Residue replacements in a nanobody designed against ribonuclease VapC

The target is ribonuclease VapC from the Terrabacteria group.

Target sequence: MKGLLDTSVFVAREQERPLGALPEDNAVSVITVGELRLGVLMSDDPDDRARRLATVTDVEREFEVIPIDERVVREFARLVAAARRAGRRPATTDALIAATAAAHGLTIYTQNAGFRLFASIDVVIV

Starting nanobody, numbered sequentially rather than by an antibody scheme: EVQLVESGGGLVQPGGSLRLSCVGSGRTLSSLINGWYRQAPGQEPEFLARIWLSGVLFYADSVKGRFTISRDLAKSTVYLQMDYLKPEDTAVYYCNAWRLKNDKEAWGQGTQVTVSS

Predicted starting complex, target first:
Amino acid sequence: MKGLLDTSVFVAREQERPLGALPEDNAVSVITVGELRLGVLMSDDPDDRARRLATVTDVEREFEVIPIDERVVREFARLVAAARRAGRRPATTDALIAATAAAHGLTIYTQNAGFRLFASIDVVIV
Amino acid sequence: EVQLVESGGGLVQPGGSLRLSCVGSGRTLSSLINGWYRQAPGQEPEFLARIWLSGVLFYADSVKGRFTISRDLAKSTVYLQMDYLKPEDTAVYYCNAWRLKNDKEAWGQGTQVTVSS
């Protein structure tokens, strides 16, 4: 089983918070890399900024980073349409991550329970 | 997987220095994030220092300027140089190896450091 880790997993480790078990093999979305880099740019504390940069640098080095391609875009449209018909408005970044998981047959490992909004996606809260 | 063995602990007087070593086996350290933690009796474990895959270093405020983490990948060894030691540095010191890809950690058995006159 291969996991798709979102930003919350890396933030938890940065903050020394508990994290549940992850599978042996994991990937990240390019969206997650973008969120981690946004966190670097938004940090005003030099030590915190350096820590966040170390995190994203190591993530880019060690993980498969899955891009947003046509397969992902098709899944994004499907998932967002279903959510909107159910009266929900998911965050675009979450929807793109969920679409990545759907397109690649991955399970999302996250501390963000909001991913459960996407009914056809396997989500494990860690 | 990776096994870690600390050494170099002991008794030292206040103001003194000590260098801890942590030898890894089973997996190259180049794919692991390394750190040092300590635990005094009756206390929660305290993070001290980390060296990331990129080589970036972080230190807890309590030891910044006094402790230095380093490693020698060819020797599969992580070091903690401790200077200007104080009685409150007395603890069991643990080295750690963290595999970012799957969030698995390995810990050594610890080495005792005692700072007392």

Every structure here is predicted, and every binding outcome is inferred from those predictions rather than measured.

The first variant is L53K/L100K. In the binder's CDR2, Leu53 rests against target Asp58 and Glu62 and makes backbone hydrogen bonds to Asp58 and Arg61, while Leu100 in CDR3 sits against target Phe10, Asp58, Val59 and Phe63. Predicted affinity decreases sharply, and the model finds no reliable binding arrangement. Burying lysine in the largely hydrophobic patch around binder position 100 is probably costly, though either replacement could be responsible. The starting design remains the baseline.

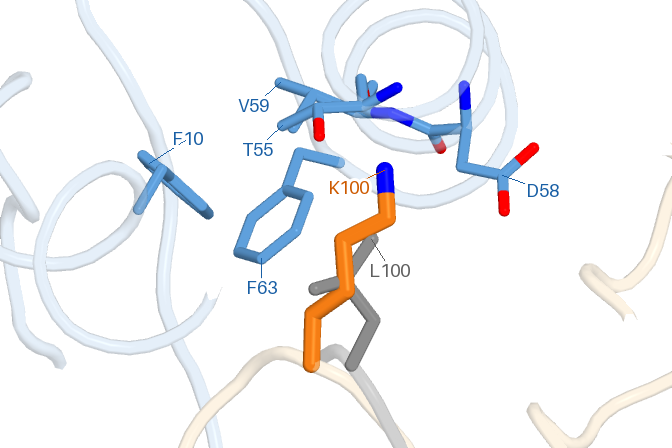
L100K overlaid on the starting pose, with the old side chain gray, the new one orange, and target Phe10, Val59 and Phe63 among the residues in blue. These views use one predicted model apiece and draw its polar contacts as dashes; the description keeps to bonds found in a majority of the models.

L53R alone changes the binder leucine lying against target Asp58 and Glu62. It is expected to hurt badly, and no dependable complex emerges. Nearby acids evidently do not guarantee a home for a positive charge, perhaps because arginine is too long here or is repelled by target Arg61.

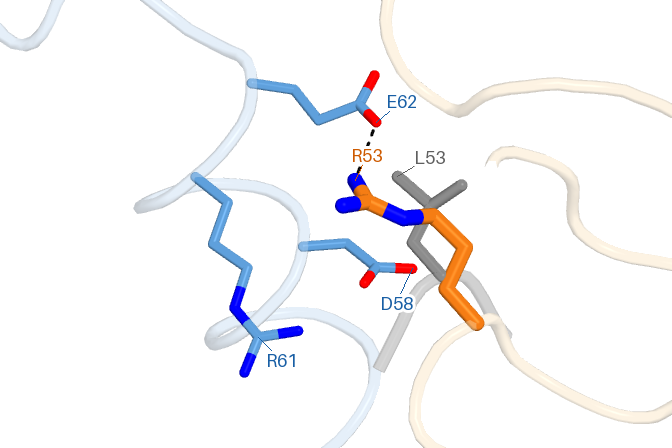
L53R beside target Asp58, Arg61 and Glu62.

L100E/N102G/D103G alters CDR3, where Leu100 covers the hydrophobic patch, Asn102 hydrogen-bonds to target Glu24, and Asp103 forms a salt bridge with target Arg13 while touching Leu19 and Leu22. By the model, this variant is far less likely to bind, and its placement is uncertain. Glutamate should suit the patch poorly, and the glycines may also loosen the loop.

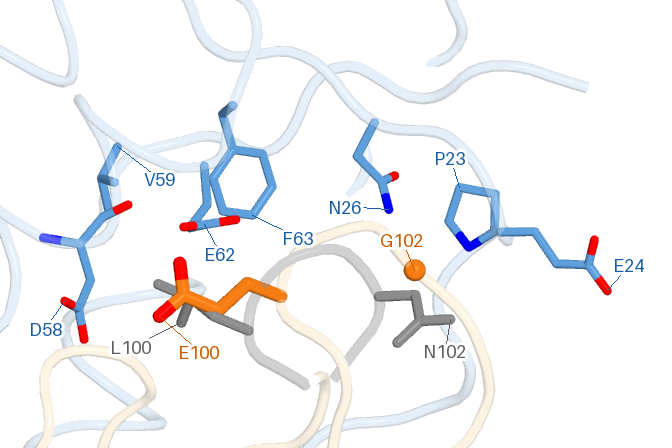
L100E and N102G with target Glu24, Asn26, Val59 and Phe63.

L53R/S54K/F58S/E105Q combines the arginine at binder position 53 with replacements of Ser54, whose backbone bonds to target Asp58; Phe58, which lies on target Asp47, Ala50 and Arg51; and Glu105, which pairs with target Arg13. Predicted affinity falls steeply, leaving no trustworthy contacts to read. L53R does that alone, so little can be learned about the other three.

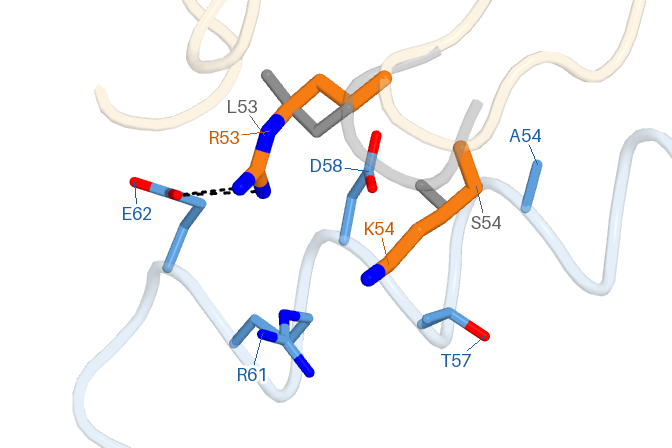
L53R and S54K near target Asp58, Arg61 and Glu62.

In L53I/F58L/L100D, the binder residues replaced are Leu53 on target Asp58 and Glu62, Phe58 beside target Arg51, and Leu100 on the hydrophobic patch. The combination is expected to hurt greatly, and the model cannot place it reliably. Aspartate at 100 is the chief suspect, since it would shed water without gaining a positive partner.

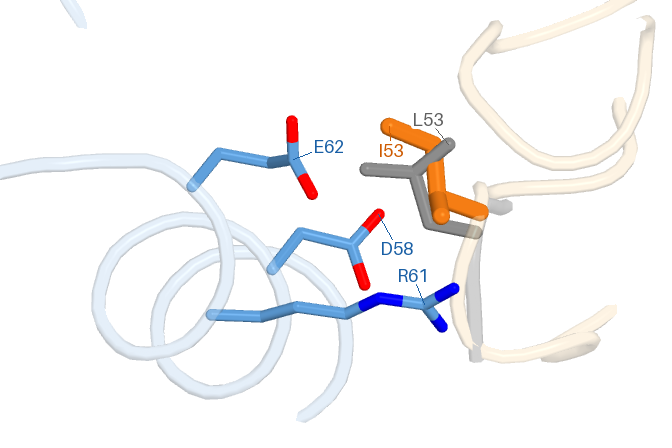
L53I overlaid on the starting pose, with target Asp58, Arg61 and Glu62.

L53I/R99H pairs the same replacement of Leu53 with a change to binder Arg99, which forms a salt bridge with target Glu24. Predicted affinity increases, and this becomes the baseline. Ile53 keeps the packing on target Asp58 and Glu62 and the backbone bond to Asp58, though not the one to Arg61. His99 makes no consistent contact. Elsewhere, binder Lys101 gains packing on target Phe63, and binder Tyr37 loses its hydrogen bond to target Glu16. These contacts do not readily explain the gain, but isoleucine is evidently acceptable at 53.

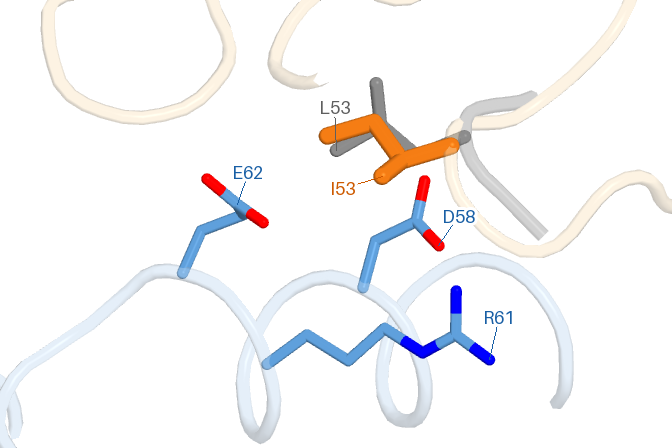
L53I against target Asp58, Arg61 and Glu62.

W52Y/S54A/V56Y/F58H reworks CDR2 along a target helix. Binder Trp52 touches target Ala54, Thr55 and Asp58, Ser54 bonds through its backbone to target Asp58, Val56 touches target Ala54, and Phe58 lies on target Ala50 and Arg51. The set is expected to help, and all four replacements join the baseline. Tyr52 now meets target Arg51, Ala54 and Asp58, Tyr56 spreads over target Ala50, Arg51 and Ala54, and His58 stays on Arg51. Binder Ala54 retains the backbone bond, which needs no serine hydroxyl. The target's small alanines plausibly leave room for a ring to cover more of the helix, although no replacement is isolated here.

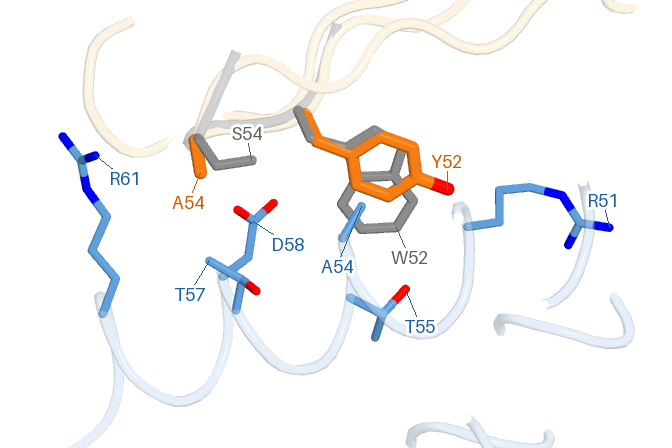
W52Y and S54A with target Arg51, Ala54, Thr55 and Asp58.

I53V/N102I shortens the binder isoleucine on target Asp58 and Glu62 and replaces Asn102, which now only grazes target Leu22, Pro23, Glu24 and Asn26. The model finds binding much less likely and offers no convincing complex. Valine may underfill its site, or isoleucine may suit the partly polar target loop poorly.

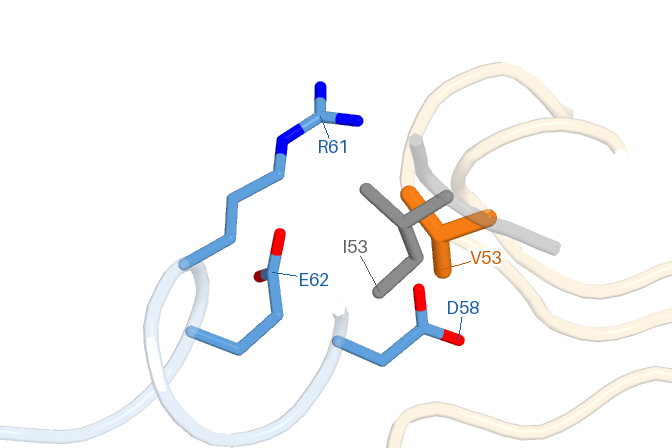
I53V near target Asp58, Arg61 and Glu62.

I53R/Y56M/W98D changes binder Ile53 and Tyr56, both on the target helix, and Trp98, which lies against target Arg13. A large decrease in predicted affinity follows, with no settled arrangement. Arginine at 53 again looks suspect, and aspartate at 98, despite its complementary charge, would remove the flat surface that Arg13 rests on.

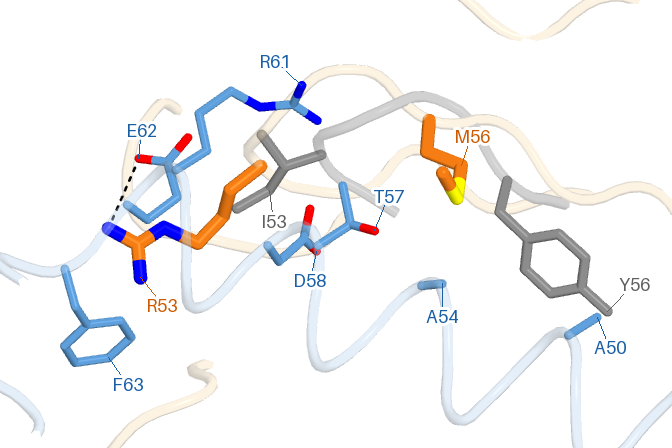
I53R and Y56M with target Ala50, Ala54, Asp58 and Glu62.

Y52K/K101D/E105Q replaces binder Tyr52 on target Arg51, Ala54 and Asp58; Lys101, which touches target Glu62 and Phe63 and bonds through its backbone to Asn26; and Glu105, the partner of target Arg13. This is expected to hurt severely, and the interface cannot be read reliably. Electrostatics may explain it, as lysine would approach target Arg51, aspartate would approach target Glu62, and a salt bridge would disappear.

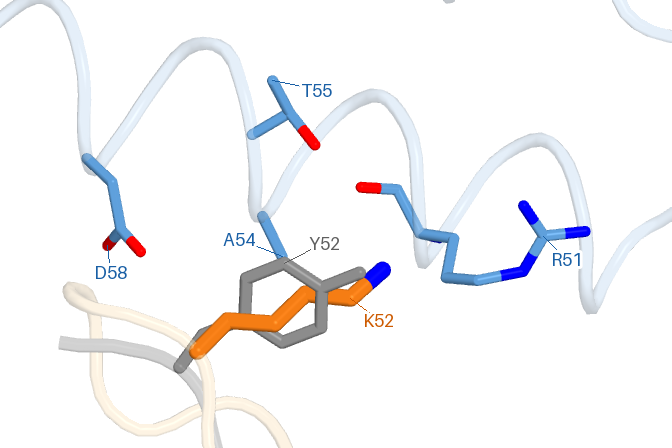
Y52K overlaid on the baseline pose, with target Arg51, Ala54, Thr55 and Asp58.

I53T/D103L alters binder Ile53, on target Asp58 and Glu62, and Asp103, on target Arg13, Leu19 and Leu22. Predicted affinity decreases, though a complex is still modelled. Thr53 adds hydrogen bonds to target Asp58 and Arg61 but stops packing on Glu62. Leu103 touches target Arg13 and Leu22 without the salt bridge. Elsewhere in the binder, Tyr37 regains target Glu16, Ser31 loses a hydrogen bond to target Glu62, and Arg50 comes near the like-charged target Arg13. The new hydrogen bonds may not repay the lost packing and poorer charge balance.

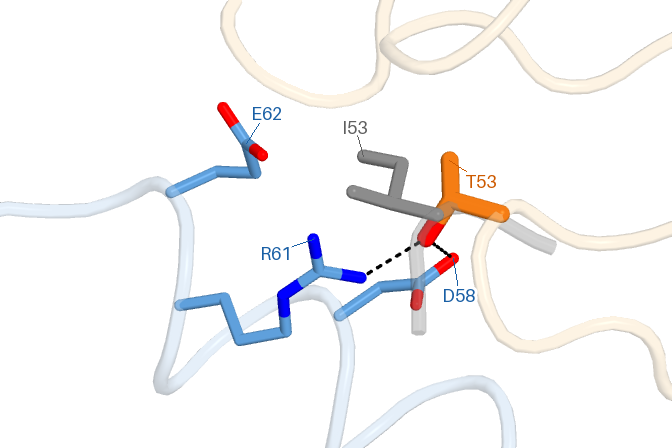
I53T beside target Asp58, Arg61 and Glu62.

I33K/Y52Q/Y56H/D103V spans all three binder loops. Ile33 in CDR1 only brushes target Asp58, Tyr52 and Tyr56 cover the helix around target Ala54, and Asp103 pairs with target Arg13. By the model, the variant is far less likely to bind and has no clear placement. Losing both tyrosines is one plausible cause among several.

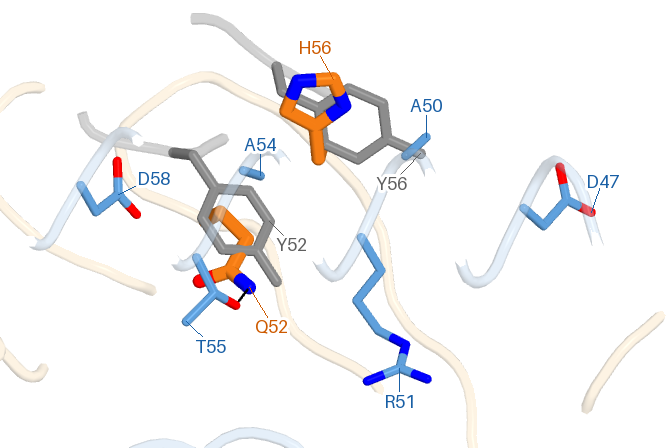
Y52Q and Y56H with target Ala50, Arg51, Ala54 and Asp58.

Y52W/I53Y/A54S/D103E changes three consecutive binder residues that contact target Asp58, two of them back to their starting identities, and lengthens the acid paired with target Arg13. Predicted affinity drops heavily, without a credible complex. Since the starting design accommodates Trp52 and Ser54, a bulky ring at 53 is a likelier cause, although Glu103 may contribute.

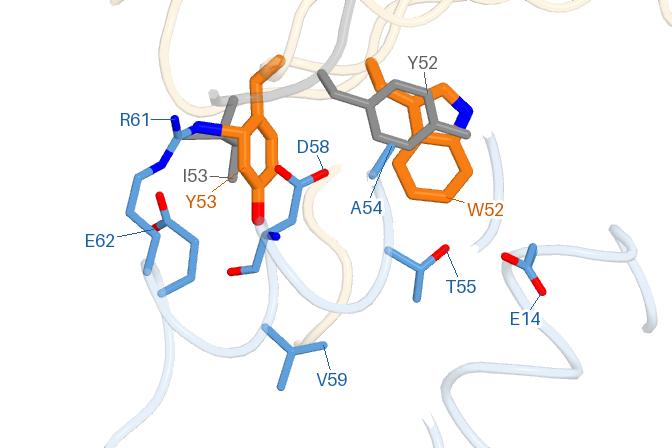
Y52W and I53Y near target Ala54, Asp58, Arg61 and Glu62.

I53N/Y56A/W98Q replaces binder Ile53 on target Asp58 and Glu62, Tyr56 on target Ala50, Arg51 and Ala54, and Trp98 on target Arg13. These replacements are expected to hurt a great deal, and the binder's position becomes uncertain. Removing nonpolar surface at three sites probably leaves too little packing.

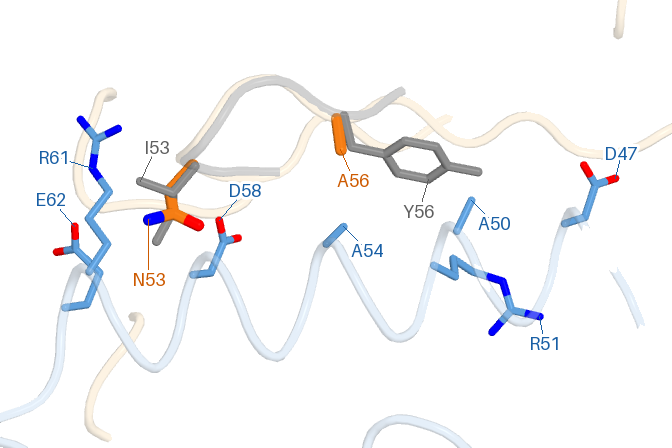
I53N and Y56A overlaid on the baseline pose, with target Ala50, Arg51, Asp58 and Glu62.

D103G alone removes the binder side chain that forms a salt bridge with target Arg13 and touches Leu19 and Leu22. The model makes this variant more likely to bind, so it becomes the baseline. Gly103 merely skims target Leu22. However, binder Tyr37 gains a hydrogen bond and binder Arg50 a salt bridge, both with target Glu16, and Leu100 reaches target Glu62, which loses its bond to binder Ser31. Glycine may let the loop settle so that other contacts improve. In hindsight, the trouble with L100E/N102G/D103G probably lies at 100 or 102.

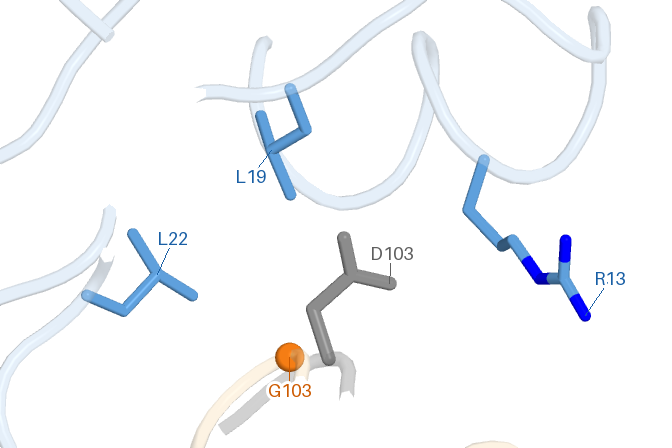
D103G with target Arg13, Leu19 and Leu22.

I33Y/W98Y/K101R changes binder Ile33, in marginal contact with target Asp58; Trp98, on target Arg13; and Lys101, which contacts target Asn26, Glu62 and Phe63. Predicted affinity increases, and all three are kept. Tyr33 rests on target Asp58, while Tyr98 and Arg101 preserve their predecessors' contacts. Binder Phe47 gains packing on target Glu16, whereas binder Tyr52 and Ala54 lose theirs on target Asp58 and Arg61, respectively. Tyr33 may fill space that isoleucine leaves open, but its effect cannot be separated from the others.

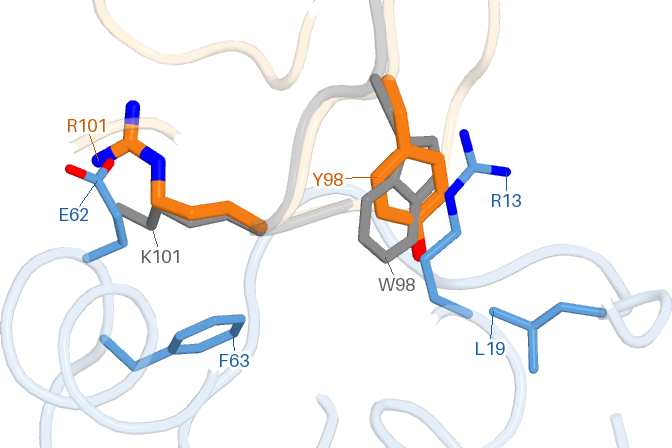
K101R and W98Y with target Arg13, Leu19, Glu62 and Phe63.

The best design overall carries I33Y/W52Y/L53I/S54A/V56Y/F58H/W98Y/R99H/K101R/D103G, and its predicted affinity is far higher than that of the starting nanobody.

Final sequence: EVQLVESGGGLVQPGGSLRLSCVGSGRTLSSLYNGWYRQAPGQEPEFLARIYIAGYLHYADSVKGRFTISRDLAKSTVYLQMDYLKPEDTAVYYCNAYHLRNGKEAWGQGTQVTVSS

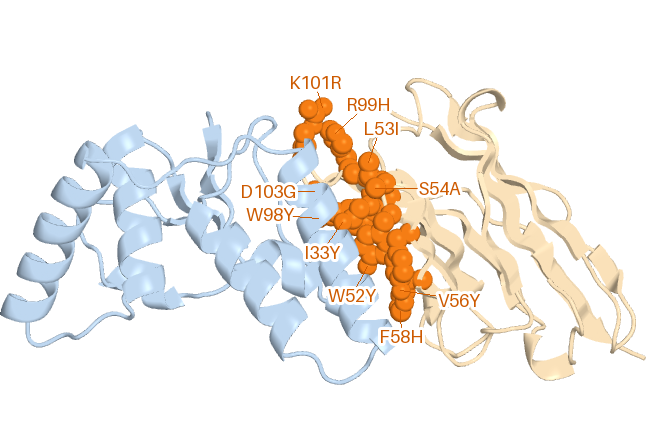
The final complex, with the target pale blue, the binder pale orange, and side chains that differ from the start as orange spheres.

Against this target, the predictions favor a binder with Leu100 on the hydrophobic patch of target Phe10, Val59 and Phe63, and isoleucine or leucine at 53, with the backbone of 53 and 54 bonded to target Asp58. They favor aromatic rings at binder positions 33, 52, 56 and 58 along the helix from target Ala50 to Asp58, another ring at 98 against target Arg13, a long positive side chain at 101, and glycine at 103. Polar contacts surround this packing: binder Tyr37 and Arg50 with target Glu16, binder Lys64 with target Asp47, binder Asn102 and Lys104 with target Glu24, and binder Glu105 with target Arg13.

The clearest thing to avoid, by the model, is arginine at binder position 53. Charges at 100, smaller, polar or aromatic residues at 53, and loss of the rings at 52, 56 or 98 also look unfavorable, though that evidence comes from combined replacements. A salt bridge is not automatically worth keeping, since predicted affinity increases when the one at 103 is removed.